The target is the ELMO domain of ELMO domain-containing protein C from Dictyostelium discoideum.

Target sequence: DHEEYLKHLWSLLYPEQEFQKKSPLWKKFGFQSDDPTRDFRGMGIMGLLNLIHLVQHHNDWVQEILAQDRDYPFAVAGINISNLIFEVFQISEDSLQQPWYSSFWSSSYMAMLCSMSRHNDHAFEELYFLIFNLLDHLWIQMNATYMMFPLVIKKLKSQLNEIS

Starting binder: MPLTEEEIKERIKILMEAFKGLQIAAFSKDPEEREKGKKQAKKFMKKAFRDFDDFPEGEEDEFEDEIDKFLDSLDN

Here is the predicted structure of the unmutated complex.
Amino acid sequence: DHEEYLKHLWSLLYPEQEFQKKSPLWKKFGFQSDDPTRDFRGMGIMGLLNLIHLVQHHNDWVQEILAQDRDYPFAVAGINISNLIFEVFQISEDSLQQPWYSSFWSSSYMAMLCSMSRHNDHAFEELYFLIFNLLDHLWIQMNATYMMFPLVIKKLKSQLNEIS
Amino acid sequence: MPLTEEEIKERIKILMEAFKGLQIAAFSKDPEEREKGKKQAKKFMKKAFRDFDDFPEGEEDEFEDEIDKFLDSLDN
């Protein structure tokens, strides 16, 4: 199942190239290594889905960030943001395996669509995008380097807690 | 035009409050808490619709009707 979603993500990122399960291009996109499956432990499938939606709906922004060659690993940052959102809504790894979670997400998705129907909107994906945008702002503001990644994530979490 | 950090935070807040309302409305075991959740969700969905888009006058009523229909469907 992860392979089908990885093929989709690859087609959005590298439409002129044949899909590769392992590639330096996965690491260039910001996974930890050439093998992106190593990043999907725990809540990883939902993290992958959020990355797919981000690239699909905000491709221009994604390409702009990737072209600026930030020091942070883009895909890993996205997975961390998914985990933060799941913490905010008290969604556990065990909950992701339950049938009601799928129903919850469908229900929340429909409500978001109604809220943003004008833009054929995926409002949860917009929240994800906004939080990713905030992460990038914090990265620049803190003059961060790769070794500071955990500190920037901690700051992001603190700001999300203050916002809510 | 790129959003400022403060504009990003405000939009995050609006969406987070809407989703928290929806979560309560959908999953709370207390009917009174579910109604509070619906009111919260509606309030912040309307705010998102108004603040995130160029919103022509008059369309808010149609959007509000769509929100009400959705929230009523949670009572099944």

Every structure and outcome here is a computed view of the interface, not a laboratory measurement.

## Step 1: Helix 2

What does M45→F/F49→R do to the starting binder?

Prediction: The pair is predicted to boost binding, and this design becomes the parent. Neither old residue has a lasting target contact. Now F45 lies against target M116 and A123, while R49 forms a salt bridge with target D121. Nonpolar contact and charge pairing may both help, but their shares cannot be separated.

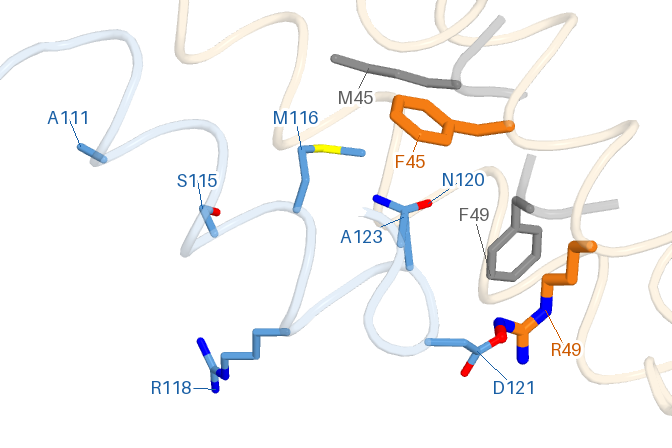
M45→F/F49→R near target M116, D121 and A123, with old side chains gray, new ones orange and target residues blue. Dashes in these pictures mark polar contacts in a single prediction; the description keeps to bonds found in a majority of the models.

## Step 2: Two rings and an amide

How does M16→F/D53→N/F70→Y fare?

Prediction: Computed binding goes up, making this the new parent. On helix 1, M16 reaches only target L127 and S164, whereas F16 adds V88, F89, I131, L160 and I163. The broad ring plausibly fills this hydrophobic patch better, though it is not tested alone. Loop position 53 stays off the target, and Y70 on helix 3 keeps target S115 but gives up M112 and M116.

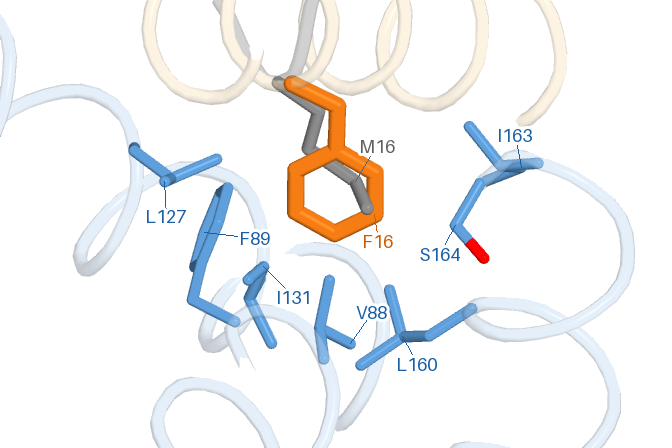
M16→F among target V88, F89, L127, I131, L160 and I163.

## Step 3: A methylene and a hydroxyl

Does D51→E/F63→Y make a difference?

Prediction: Computed binding holds about level, and the parent stays. On helix 3, Y63 keeps the ring's contact with target N120 and adds a hydrogen bond to it. Elsewhere, binder Q23 loses its hydrogen bond to the backbone of target F89, perhaps an offsetting cost. Neither acid at position 51 engages the target.

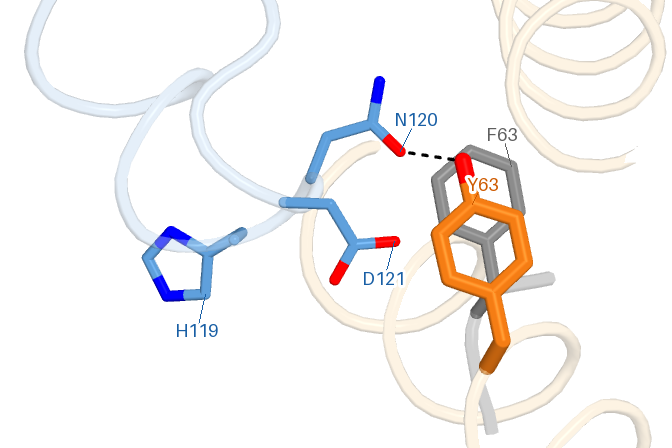
F63→Y beside target H119, N120 and D121.

## Step 4: Helices 1 and 3

What follows from K20→F/E66→N/I67→L?

Prediction: Little change in binding is expected, so none is kept. K20 meets only target S164, while F20 also reaches the nonpolar V88 and F89. N66 stays beside target H119 but lacks the hydrogen bond E66 makes, and L67 merely grazes target M116 and N120. These changes may cancel out.

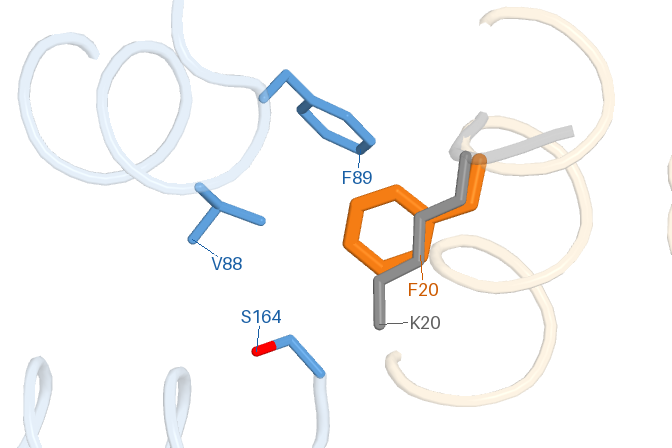
K20→F with target V88, F89 and S164.

## Step 5: Earlier residues

What happens when M16, M45 and F70 return through F16→M/F45→M/Y70→F?

Prediction: This is a poorer predicted binder, and the parent stands. The binder shifts on the target. Position 16 loses target F89, I131, L160 and I163, and position 45 trades N120 and A123 for M112 and S115. F70 adds target A111 and M112. Thinner hydrophobic coverage around position 16 is a likely contributor.

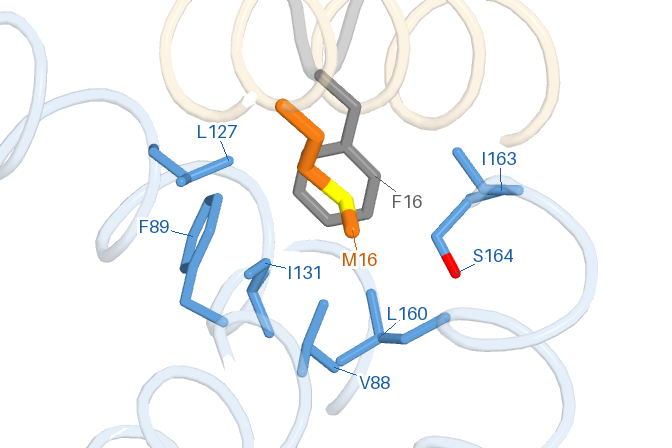
F16→M among target V88, F89, L127, I131, L160 and I163.

## Step 6: Rings and a charge reversal

How does K20→F/D65→K/Y70→F compare with the parent?

Prediction: Modelled binding is about the same, and the substitutions are dropped. F20 again adds target V88 and F89, and F70 extends from target S115 to M116 and H119. Position 65 makes no lasting contact with either charge. The contacts do not explain why the extra coverage brings no benefit.

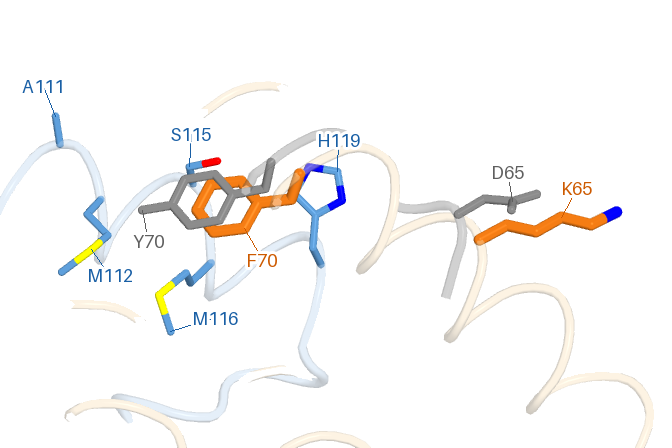
D65→K/Y70→F, shown with target S115, M116 and H119.

## Step 7: Helix 1 and a loop

What is the effect of I12→G/K20→Y/L22→V/F55→K?

Prediction: A large predicted loss leaves the parent in place. I12 nestles among target L130, I131, L134, L160 and I163, but G12 only brushes that surface. Y20 adds target F89, V22 meets Y109 instead of M112, and K55 makes fainter contact with target D121 than F55 does. Glycine removes a buried side chain and tends to destabilize helices, so it is the leading suspect, although it is not isolated.

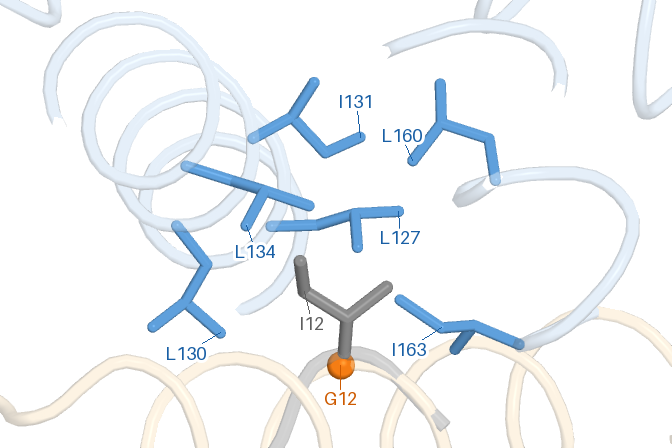
I12→G facing target L130, I131, L134, L160 and I163.

## Step 8: Smaller side chains

Where does F45→V/F55→H/Y70→S lead?

Prediction: Computed binding goes down, so the parent is retained. V45 keeps target M116 and adds L113, but loses N120 and A123. Position 55 moves from target D121 to M116, and position 70 from S115 to Y109 and M112. The smaller side chains find new partners, yet may cover this surface less well than the parent's rings.

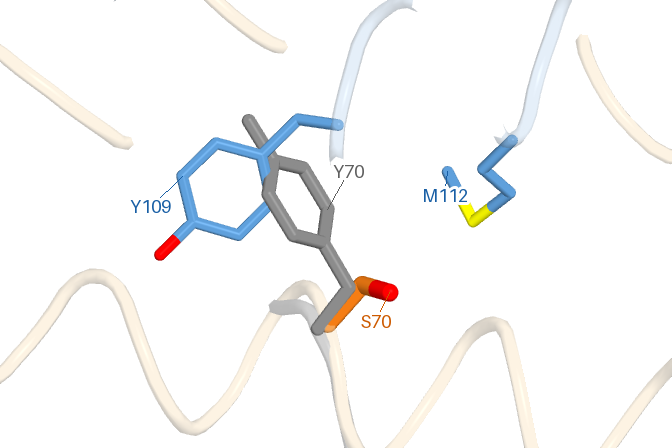
Y70→S near target Y109 and M112, with the old binder overlaid on the new pose.

## Step 9: An aromatic pair

What does K20→F/F63→Y do on its own?

Prediction: Binding is predicted to be essentially unchanged, and the pair is set aside. F20 once more adds target V88 and F89. Y63 leaves target N120 for M112 and M116, unlike in step 3, which suggests that this ring has no single preferred seat.

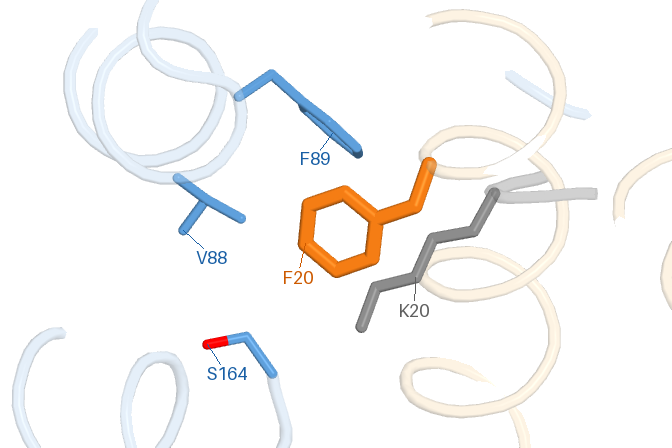
K20→F alongside target V88, F89 and S164.

## Step 10: Aromatics with leucines

And what of K20→F/K46→L/F63→Y/I67→L?

Prediction: A slight predicted gain makes this the parent. F20 adds target V88 and F89, and Y63 gains a hydrogen bond to target N120. Position 46 on helix 2 remains without a lasting contact, while L67 now just skims N120. Only the leucines distinguish this design from step 9, and their contacts hardly explain the gain. They might help settle the binder's helices.

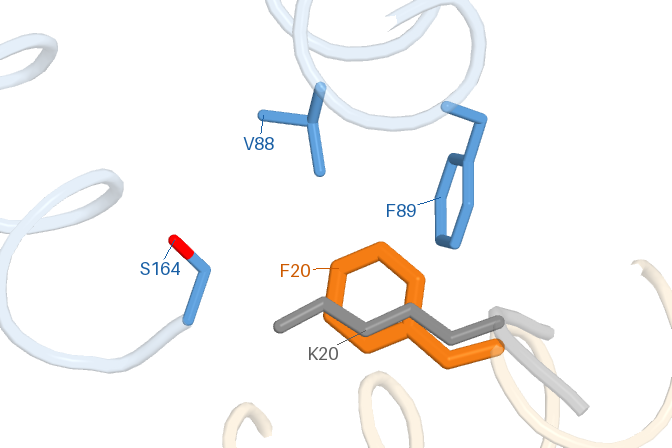
K20→F next to target V88, F89 and S164.

## Step 11: Helices 2 and 3

How does the parent respond to F45→M/Y63→F/Y70→F?

Prediction: Computed binding scarcely moves, and the parent carries on. M45 keeps target A123 but loses M116 and N120. F63 exchanges the N120 hydrogen bond for contact with target D121, and position 70 moves from S115, M116 and H119 to S107 and S108. Since F45→M and Y70→F are tolerated here, F16→M looks the likelier cause of the loss in step 5, though the backgrounds differ.

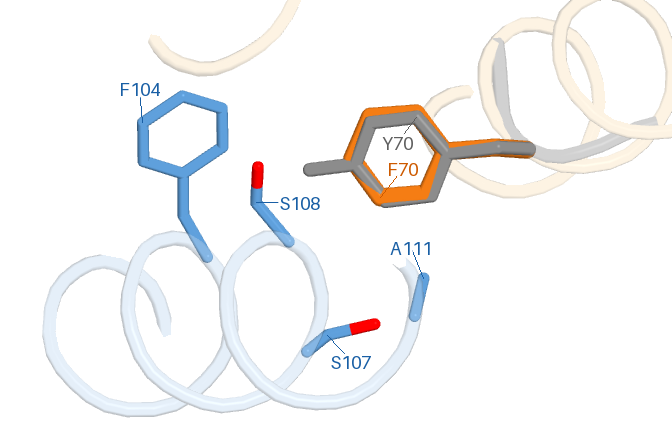
Y70→F near target S107 and S108, with the old binder overlaid on the new pose.

## Step 12: Along helix 3

What comes of Y63→Q/L67→Y?

Prediction: The pair is predicted to diminish binding and is discarded. Q63 hydrogen-bonds to target H119 in place of N120. Y67 goes beyond leucine's faint touch, leaning on target M116 and hydrogen-bonding to D121, while binder Y70 loses M116. The new ring may displace its neighbor, but the contacts offer no clear cause.

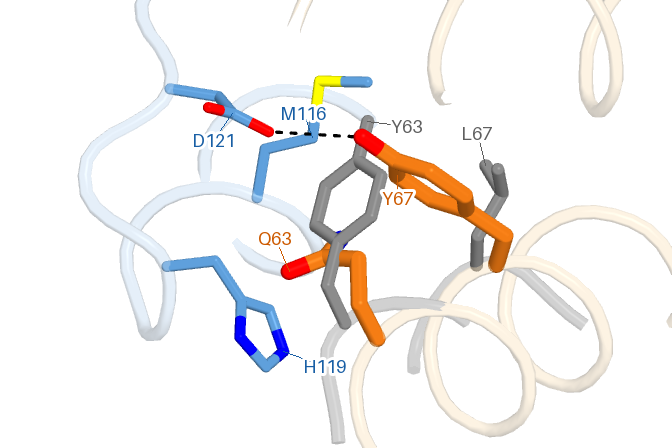
Y63→Q/L67→Y with target M116, H119 and D121, the old binder overlaid on the new pose.

## Step 13: The N terminus and helix 3

Does M1→P/E66→N matter?

Prediction: Expected binding stays much the same, so neither is adopted. Position 1 has no lasting contact before or after. E66 only grazes target H119, whereas N66 touches M116 and S117 and hydrogen-bonds to the M116 backbone. Possibly balancing this, binder F45 loses target M116 and binder Y63 no longer rests against N120.

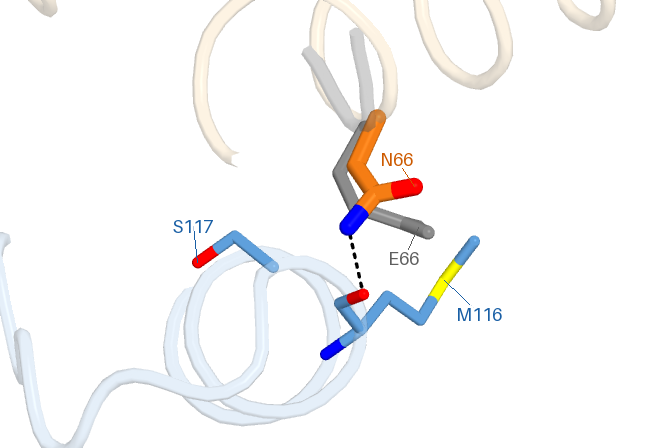
E66→N by target M116 and S117, with the old binder overlaid on the new pose.

## Step 14: A branched chain and two amides

How does F45→I/L67→Q/Y70→N turn out?

Prediction: The result is a predicted loss, and the parent is kept. I45 holds target M116 but loses N120 and A123. Q67 leaves N120 to hydrogen-bond to the target backbone at M116, and N70 bonds to the backbone at S115 while losing H119. The salt bridge between binder R49 and target D121 also disappears. The new hydrogen bonds apparently cannot make up for the lost ring contacts and charge pairing.

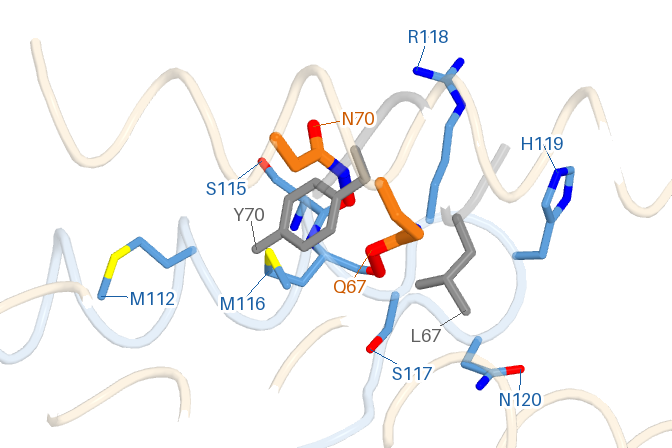
L67→Q/Y70→N near target S115, M116, H119 and N120.

## What this target wants

The best design comes from step 10 and is a far better predicted binder than the start. It carries M16→F/K20→F/M45→F/K46→L/F49→R/D53→N/F63→Y/I67→L/F70→Y, and its interface is modelled with confidence.

Final binder: MPLTEEEIKERIKILFEAFFGLQIAAFSKDPEEREKGKKQAKKFFLKARRDFNDFPEGEEDEYEDELDKYLDSLDN

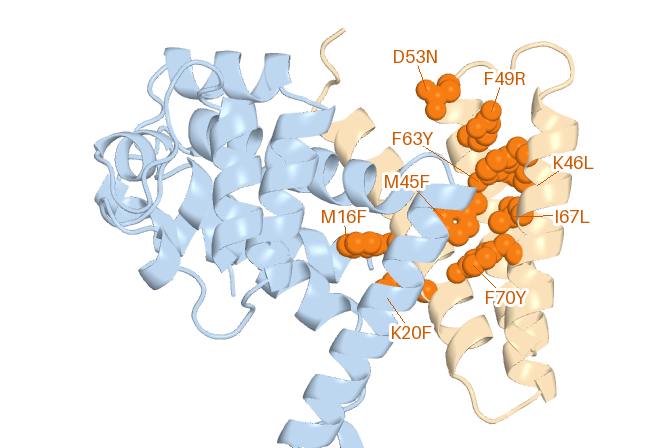
The final complex, with the target pale blue, the binder pale orange and side chains that differ from the start as orange spheres.

The predictions favor a continuous hydrophobic face on binder helix 1. I8 and I12 cover the region around target L130 and L134, L15 meets L127, and the rings of F16 and F19 span target F89 and L127. A bulky aliphatic residue at 12 and an aromatic at 16 appear especially valuable. F20 extends this face but shows no clear benefit by itself.

On helix 2, the predictions favor phenylalanine at 45 against target M116 and A123, and arginine at 49 opposite target D121. Methionine at 45 can be tolerated. On helix 3, either phenylalanine or tyrosine serves at 63 and 70.

They disfavor designs with glycine at 12, methionine at 16, β-branched residues at 45, small polar residues at 70, or Q63 paired with Y67. Extra hydrogen bonds do not reliably raise computed binding. Because every step combines substitutions, these single-position preferences remain inferences.